Fitting a nanobody to a bacterial methyltransferase DNA-binding domain

A surface that mixes hydrocarbon with charge poses a chemical problem: a binder must cover the oily parts without stripping water from charged groups and leaving them unpartnered. The largely helical site considered here, on a bacterial methylated-DNA-[protein]-cysteine S-methyltransferase DNA binding domain-containing protein, is such a surface.

Target sequence: MTETTQRIIEQILAVPKGKVSTYRDIAARAGLPNGARQTVMVLHSMSEKYSLPWYRIIRSNGTIALEGEGRELQISLLRTEGVKVSRQGRIDLNKYLVKN

Starting nanobody, 126 residues: EVQLQASGGGLVQAGGSLRLSCAASGREPNIFEMAWFRQAPGKEREFVTAINLKGPIFSYTDSVKGRFTISRDNAKNTVYLEMNSLKPEDTAVYYCATFRLIPYVDQTTRKIKIYWGQGTQVTVSS

The two are predicted to dock like this:
């Protein structure tokens, strides 16, 4: 596992229950500006092995990237953690975005 | 393809208990999360609980906390839902589901493939 992948995993794991982060912010904190794609690749390949809280990672505009039934699953998981998700699939980043 | 078989539903009096089972089979049943959903008549399907491959449990929906317990037997590729202190509002068709990420085609994560089992009816009479 590359050092970059390890750092991305660590940043995803650092997102606390009841908060969200973005694909871009995770990558940027791992040293990879504009690395949102790498965050997605790590979520896809490593979530099972490391039990990553993949559902806490959303788009920078406060919306859910997954579609269809996957979107509904992510919304359900977020709501069980106390994260409000609107009927339109929006999350108030002022309230729920993890901050440094 | 992954195939899911849910079983263990039935009719029970309020305060009673049931144990649901969801067995995964098929070619390449490499799944990392299994979940229970339920759908009452006239309502949308709702999330109940989920468990991942290593056993940490995601949250339970509030209405079932303390009454329902999810568990996993990896040797049998089976997930169980122990339902205690059942209430009439628990009446629903219970579905098990599993999911895996589908290969990403562009810069968006648009798809997650959910495999649904056939539902099992749980009816709780007062």
């Amino acid at each position: 596992m590359t050092e970059t992948t390890q750092r991305i995993i660590e940043q995803i794991l650092a997102v606390p229950k009841g908060k969200v982060s973005t694909y871009r912010d995770i990558a940027a904190r791992a040293g990879l500006p504009n690395g949102a794609r790498q965050t997605v690749m790590v979520l896809h390949s490593m979530s099972e092995k490391y039990s990553l809280p993949w559902y806490r990672i959303i788009r920078s505009n406060g919306t859910i990237a997954l579609e269809g039934e996957g979107r509904e699953l992510q919304i359900s998981l977020l709501r069980t953690e106390g994260v409000k998700v609107s009927r339109q699939g929006r999350i108030d980043l002022n309230k729920y975005l993890v901050k440094n | 393809e992954v195939q899911l078989q849910a079983s263990g539903g039935g009719l029970v009096q309020a305060g009673g208990s049931l144990r649901l089972s969801c067995a995964a089979s098929g070619r390449e049943p490499n799944i990392f999360e299994m979940a229970w959903f339920r759908q009452a008549p006239g309502k949308e399907r709702e999330f109940v609980t989920a468990i991942n491959l290593k056993g940490p449990i995601f949250s339970y929906t509030d209405s079932v906390k303390g009454r329902f317990t999810i568990s996993r037997d990896n040797a049998k590729n089976t997930v169980y839902l122990e339902m205690n202190s059942l209430k009439p509002e628990d009446t629903a068709v219970y579905y098990c589901a599993t999911f895996r990420l589908i290969p990403y085609v562009d810069q968006t994560t648009r798809k997650i493939k959910i495999y649904w089992g056939q539902g099992t009816q749980v009816t709780v009479s007062s």

All structures and effects on binding described here come from computation, not experiment. Numbering runs sequentially along each chain and follows no antibody scheme. Target residues are always labelled as such; all others belong to the binder, whose recognition loops are CDR1, CDR2 and CDR3. The working design is the best so far, initially the starting nanobody.

Design 1. Phe32 in CDR1 rests against target Glu48. In CDR3, Leu101 grazes target Leu43 and His44, and Lys111 grazes target Leu66. True or false: with Phe32Met, Leu101Pro and Lys111Leu, predicted binding falls below that of the working design.

Result: True, it is predicted to bind less well, and the mutations are dropped. No reliable placement emerges, so new contacts are unknown. Losing a ring or constraining CDR3 with proline could contribute.

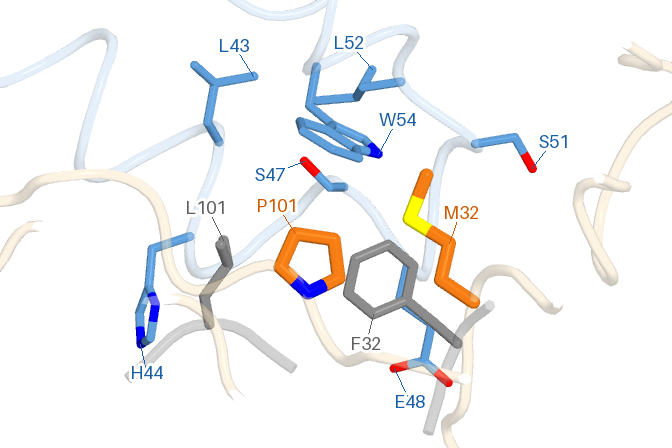
Phe32Met and Leu101Pro near target Leu43, His44 and Glu48, with old side chains gray, new ones orange and target residues blue. These views use one predicted model apiece and draw its polar contacts as dashes; the description keeps to bonds found in a majority of the models.

Design 2. Asn30 in CDR1 has no lasting contact, while Lys54 in CDR2 skims target Glu48 through Ser51. If Asn30His and Lys54Asp were the only differences from the working design, would predicted binding remain the same?

Result: No, it is expected to decrease, and neither is kept. The bound arrangement is uncertain, though an aspartate near target Glu48 might be repelled.

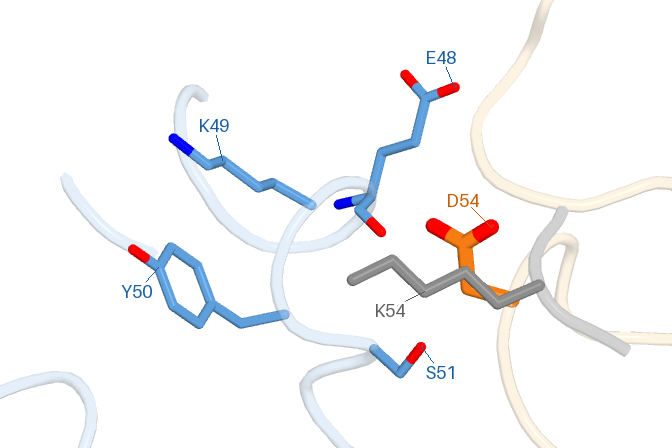
Lys54Asp beside target Glu48, Lys49, Tyr50 and Ser51.

Design 3. Phe58 in CDR2 lies against target Tyr55 and Leu77, and Pro103 in CDR3 just reaches target His44. How do Phe58Ile and Pro103Lys alter recognition of the target?

Result: Predicted recognition is about unchanged, and the working design stands. Ile58 makes no steady contact, Ser59 leaves target Thr80, and Lys103 only brushes target His44. The lost packing may contribute little.

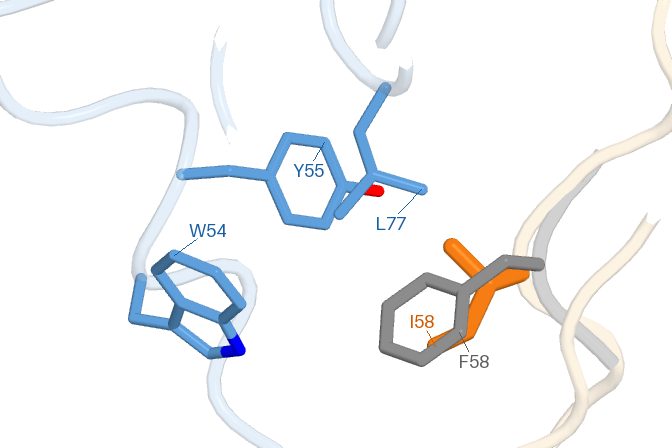
Phe58Ile with target Trp54, Tyr55 and Leu77.

Design 4. In CDR3, Tyr104 has no steady partner and Ile114 leans on target Glu69. Would a variant with Tyr104Trp and Ile114Leu be predicted to bind more weakly than the working design, or more strongly?

Result: More strongly, by prediction, and it becomes the working design. Trp104 still lacks a steady partner and Leu114 still meets target Glu69, so the contacts do not explain the gain.

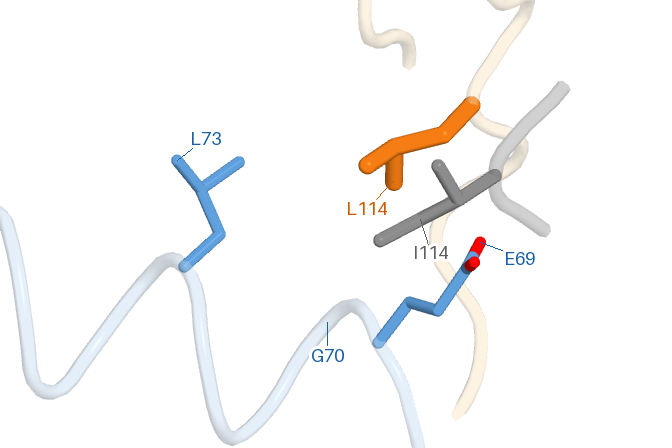
Ile114Leu near target Glu69, Gly70 and Leu73.

Design 5. Phe32 contacts target Glu48, and Thr109 in CDR3 sits against target Val40. In your view, do Phe32Ile and Thr109Leu make the modelled binder stick better?

Result: No, computed binding worsens, and both are set aside. The binder cannot be placed with confidence. Isoleucine may be a poor substitute for a flat ring, or leucine may crowd the space threonine occupies.

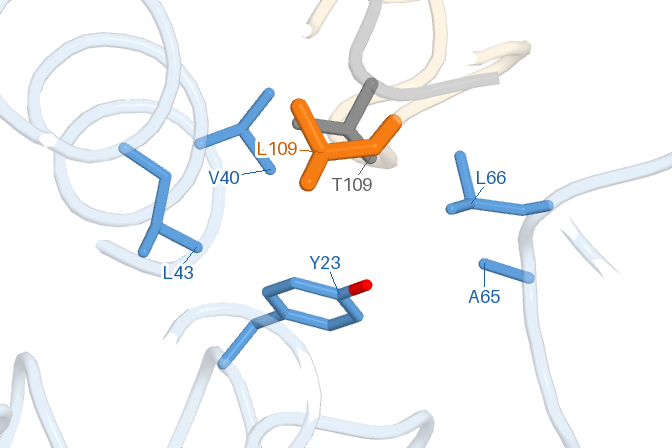
Thr109Leu among target Tyr23, Val40 and Leu43.

Design 6. In the working design, Pro103 presses on target His44 and Leu114 on target Glu69. What is the binding verdict on Pro103Gln with Leu114Gln?

Result: Unfavorable, with much weaker predicted binding, so neither carries forward. There is no dependable pose to inspect. Two nonpolar contacts pass to flexible amides, which may cost more to remove from water.

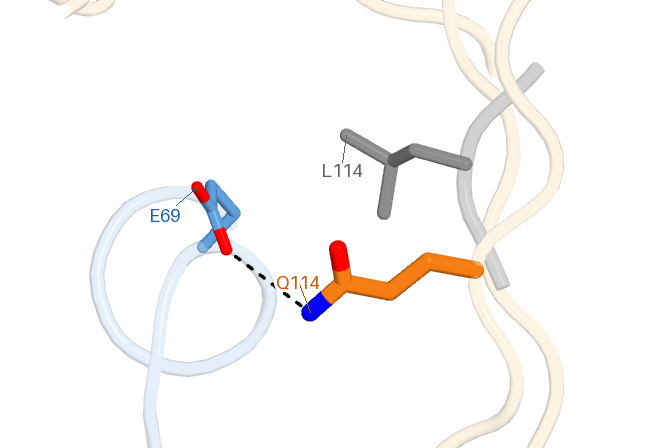
Leu114Gln beside target Glu69.

Design 7. Phe32 and Leu114 lie against target Glu48 and Glu69, respectively. True or false: with Phe32Tyr and Leu114Thr, the binder is no longer expected to bind as well as the working design.

Result: True, predicted binding is far weaker, and the pair is discarded. The new contacts are unresolved. This second large loss involving Leu114 suggests that its shape or nonpolar character matters, although neither design isolates it.

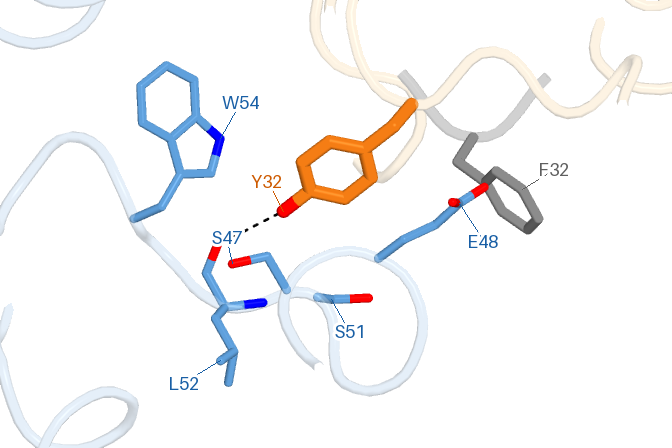
Phe32Tyr near target Ser47, Glu48 and Ser51.

Design 8. Phe99 in CDR3 covers target Trp54 and Leu73, while Thr109 meets target Val40. With only Phe99Ser and Thr109His changed, would predicted binding stay the same?

Result: No, it decreases in the computation, and the working design stays. No trustworthy pose is found. Serine may leave the hydrophobic patch uncovered, or histidine may be too bulky at position 109.

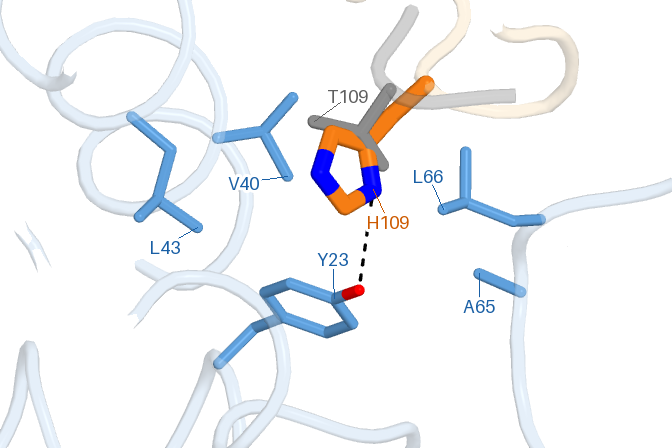
Thr109His among target Tyr23, Val40 and Leu43.

Design 9. Arg110 in CDR3 forms a backbone-to-backbone hydrogen bond with target Glu67 but lies near the like charge of target Arg59. Ile112 nestles against target Trp54, Leu66 and Gly70. How do Arg110His and Ile112Phe alter recognition?

Result: Predicted recognition worsens, and neither is retained. His110 contacts target Tyr23, Leu43, His44 and Leu66, but Phe112 keeps only target Leu66. Ser59 gains a hydrogen bond to target Thr80, Trp104 replaces Pro103 against target His44, and Arg100 loses its salt bridge to target Glu48. The larger ring at 112 may fit poorly and shift the loop.

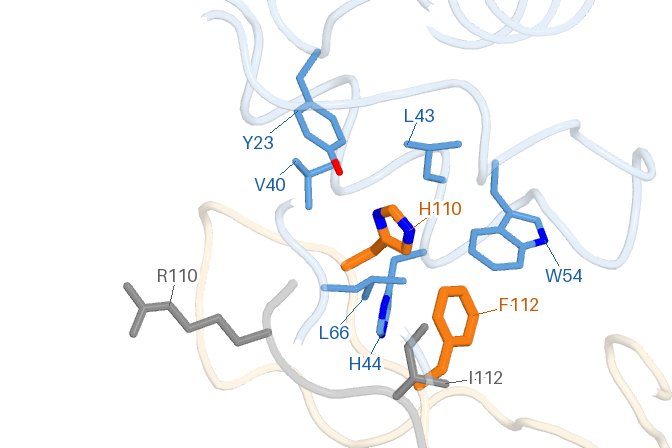
Arg110His and Ile112Phe near target Tyr23, Leu43, Trp54 and Leu66, with the old binder laid onto the new pose.

Design 10. Phe32 rests on target Glu48, and Lys54 lightly touches target Tyr50 and Ser51. Would Phe32Tyr with Lys54Arg give weaker or stronger predicted binding?

Result: Probably neither; the predictions are roughly equal, and the working design remains. Tyr32 keeps the contact with target Glu48 and Arg54 settles against target Ser51. Those contacts may be offset as Arg100 loses its salt bridge to target Glu48 and Leu101 leaves target Trp54. Tyrosine appears tolerated, which points toward Leu114Thr as the trouble in design 7.

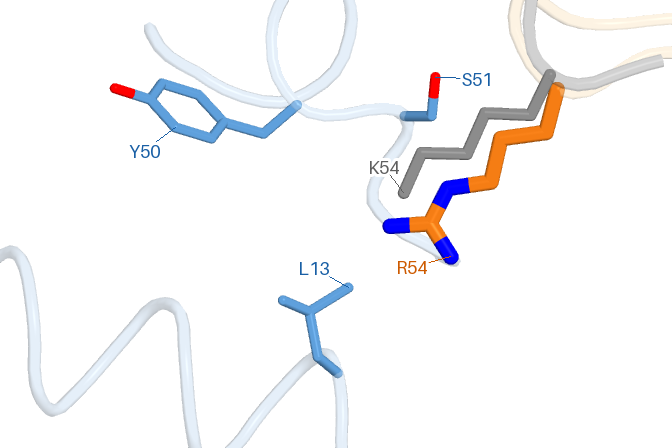
Lys54Arg with target Leu13, Tyr50 and Ser51.

Design 11. Phe99 spans target Trp54 and Leu73, and Leu114 adjoins target Glu69. Would you expect Phe99Val and Leu114Asp to help the binder stick?

Result: No, predicted binding is far worse, and both are dropped. The geometry is uncertain, but aspartate would plausibly repel target Glu69, and valine offers less packing surface than phenylalanine.

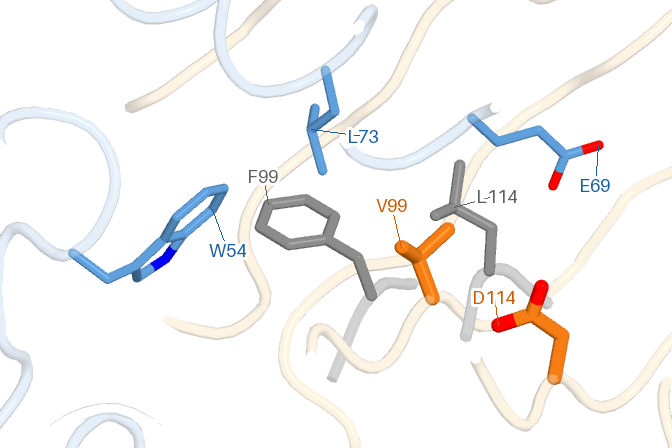
Phe99Val and Leu114Asp with target Trp54, Glu69 and Leu73.

Design 12. Phe32, Leu101 and Leu114 contact target Glu48, Trp54 and Glu69, respectively. What is the verdict on Phe32Arg, Leu101Asn and Leu114Val together?

Result: Unfavorable; computed binding drops sharply, and none is kept. Without a credible pose, the cause remains a guess: two hydrophobic side chains turn polar and a third shortens, possibly loosening three contacts at once.

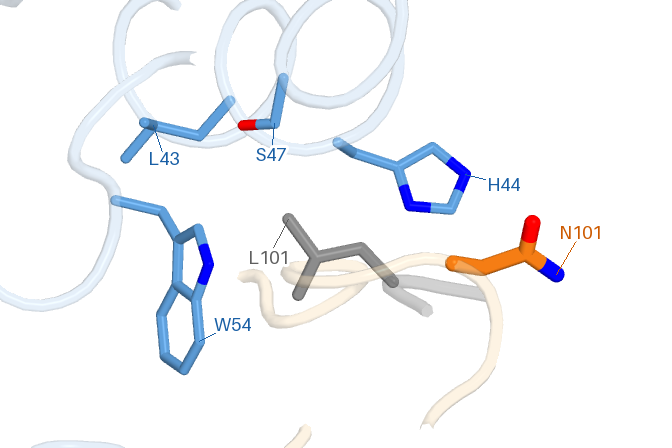
Leu101Asn near target Leu43, His44, Ser47 and Trp54.

Design 13. Phe58 meets target Tyr55 and Leu77, Arg110 bonds to the backbone of target Glu67, and Ile112 touches target Trp54, Leu66 and Gly70. True or false: Phe58Trp, Arg110Trp and Ile112Lys weaken predicted binding.

Result: True, and by a wide margin, so the working design holds. The binder finds no convincing placement. Lysine may bring an unpaired charge into a hydrophobic patch, and two tryptophans may be hard to accommodate.

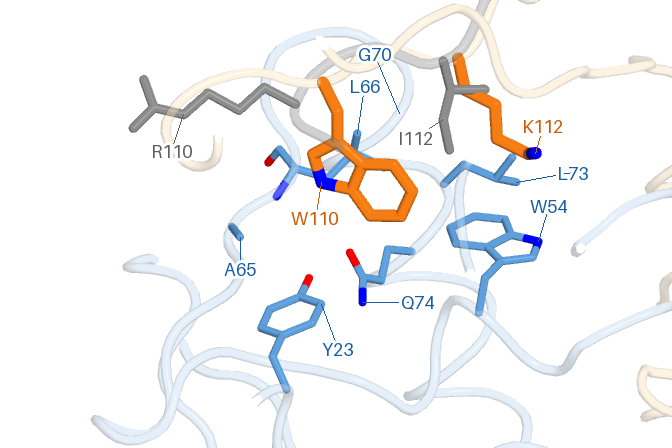
Arg110Trp and Ile112Lys among target Tyr23, Trp54, Leu66 and Gly70.

Design 14. Phe32 still lies on target Glu48, and Arg110 sits near target Arg59 while bonding to target Glu67. If Phe32Tyr and Arg110Leu were the only differences, would predicted binding remain the same?

Result: No, it is predicted to increase, and this becomes the working design. Tyr32 stays on target Glu48, Leu110 tucks against target Tyr23, Val40 and Leu43, and Gln107 gains packing and a hydrogen bond with target Arg37. Since Phe32Tyr brings no evident gain in design 10, the likelier cause is exchanging charge repulsion for hydrophobic packing at 110.

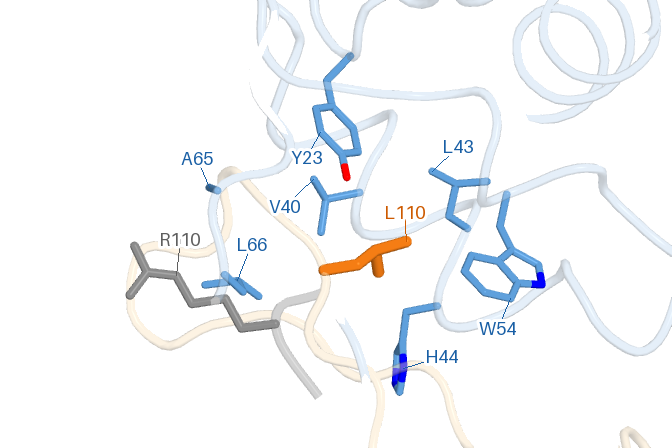
Arg110Leu among target Tyr23, Val40 and Leu43.

Design 15. Phe99 lies across target Trp54 and Leu73, while Trp104 has no lasting contact. How do Phe99Asn and Trp104Tyr alter recognition?

Result: Predicted recognition improves, and both enter the working design. Asn99 retains only target Leu73, but the restored Tyr104 rests on target Glu67 and hydrogen-bonds to its backbone. Glu33 gains packing with target Trp54, Pro103 reaches target Val40, and the Leu110 backbone bonds to target Tyr23. These additions may outweigh the missing ring.

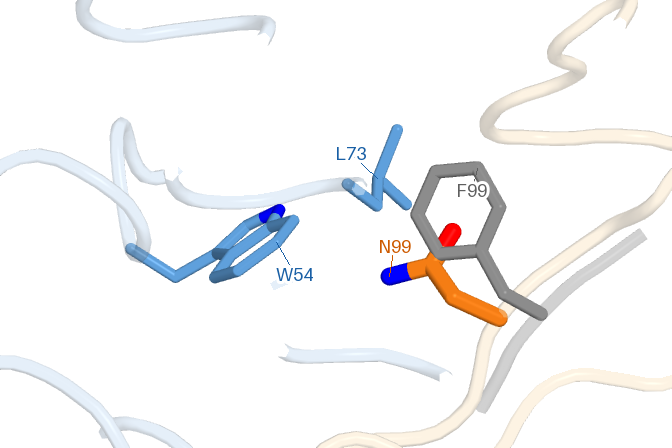
Phe99Asn beside target Trp54 and Leu73.

Design 16. Ile57 in CDR2 grazes target Tyr55, and Pro103 now fits against target Val40, Met41 and His44. Would Ile57Val with Pro103Ser be expected to bind more weakly or more strongly?

Result: Much more weakly, according to the prediction, and neither is kept. Val57 has no steady contact, and Ser103 holds only target His44. Ile112 gains target Leu66, but Tyr104 loses its hydrogen bond to target Glu67, while Gln107 and Thr109 lose packing with target Arg37 and Tyr23, respectively. A small polar residue at 103 may support the loop poorly.

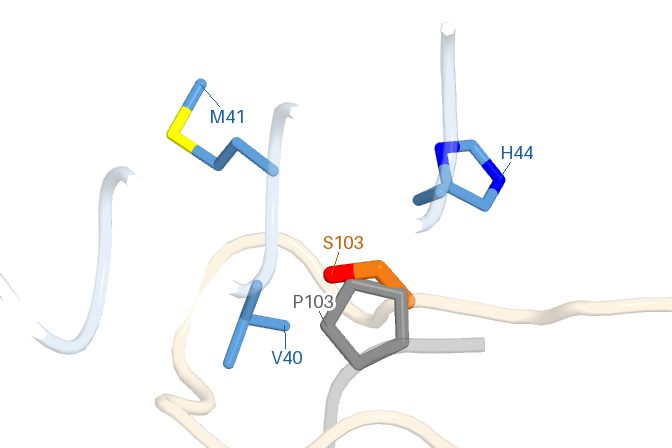
Pro103Ser with target Val40, Met41 and His44.

Design 17. In CDR2, Leu53 has no steady partner and Lys54 skims target Glu48 and Ser51. Asn99 contacts target Leu73. Do you think Leu53Gly, Lys54Leu and Asn99Tyr make the modelled binder stick better?

Result: Yes, predicted binding improves, and all three carry forward. Gly53 brushes target Ser47, Glu48 and Ser51. Leu54 lies against target Lys49, its backbone hydrogen-bonding to the backbone of target Glu48 and to target Ser51, while Ile57 gains target Ser51 and Pro53. Tyr99 covers target Trp54 and Leu73. Glycine may let CDR2 approach more closely. Together with the restored ring, that could outweigh Glu33 losing its contacts with target Trp54 and Tyr104 its hydrogen bond to target Glu67.

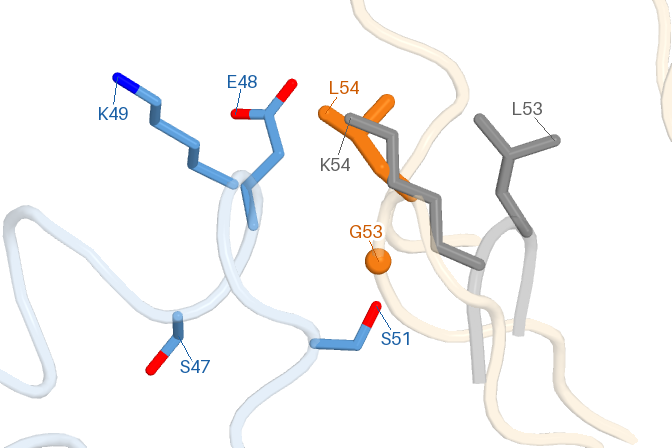
Lys54Leu and Leu53Gly beside target Ser47, Glu48, Lys49 and Ser51.

Design 18. Pro103 contacts target Val40, Met41 and His44, and Ile112 contacts target Trp54 and Gly70. What is the binding verdict on Pro103Leu with Ile112Leu?

Result: Indifferent, with no real predicted change, so the working design stands. Leu103 keeps only target His44, Leu112 adds target Leu73, and Leu101 gains target Leu43. Packing is lost between Ile57 and target Ser51 and between Gln107 and target Arg37. The gains and losses may cancel.

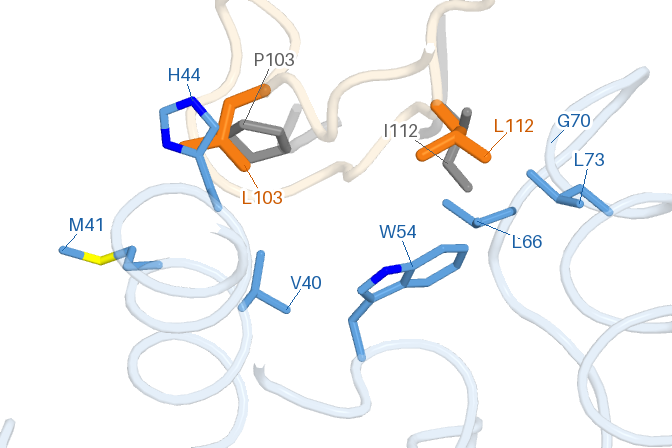
Ile112Leu and Pro103Leu with target Val40, His44, Trp54 and Leu73.

The best overall is design 17, predicted to bind far better than the start, with a confidently modelled interface. It carries Phe32Tyr, Leu53Gly, Lys54Leu, Phe99Tyr, Arg110Leu and Ile114Leu.

Final sequence: EVQLQASGGGLVQAGGSLRLSCAASGREPNIYEMAWFRQAPGKEREFVTAINGLGPIFSYTDSVKGRFTISRDNAKNTVYLEMNSLKPEDTAVYYCATYRLIPYVDQTTLKIKLYWGQGTQVTVSS

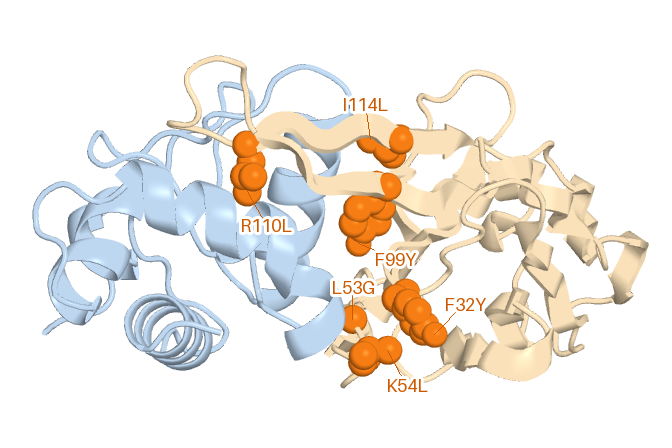
The final complex, with the target pale blue, the binder pale orange and side chains that differ from the start as orange spheres.

What does this target want from a binder? Because the mutations come in groups, preferences at single positions are inferences. The predictions favor medium-sized aliphatic side chains along CDR3: Leu101 on target Trp54, Leu110 on target Leu43, isoleucine or leucine at 112 on target Trp54 and Gly70, and Leu114 on target Glu69. They favor an aromatic ring at 32 against target Glu48, a reminder that glutamate also offers hydrocarbon for packing. Tyr99 suits target Trp54 and Leu73, although design 15 shows that a ring there is not essential. In CDR2, they favor Gly53 with Leu54, whose backbone bonds to target Glu48 and Ser51. Two untested framework residues add to the interface: Phe47 against target Leu73, Ser76, Leu77 and Thr80, and Trp116 hydrogen-bonded to target Glu69.

The predictions argue against aspartate at 54 or 114, near the target's glutamates, and against shorter or polar replacements for Leu101 and Leu114. They also disfavor bulkier residues at 109, histidine or tryptophan at 110, and phenylalanine or lysine at 112. At 103, facing target His44, they favor keeping proline: leucine and lysine appear tolerated, whereas serine and glutamine each accompany a large predicted loss.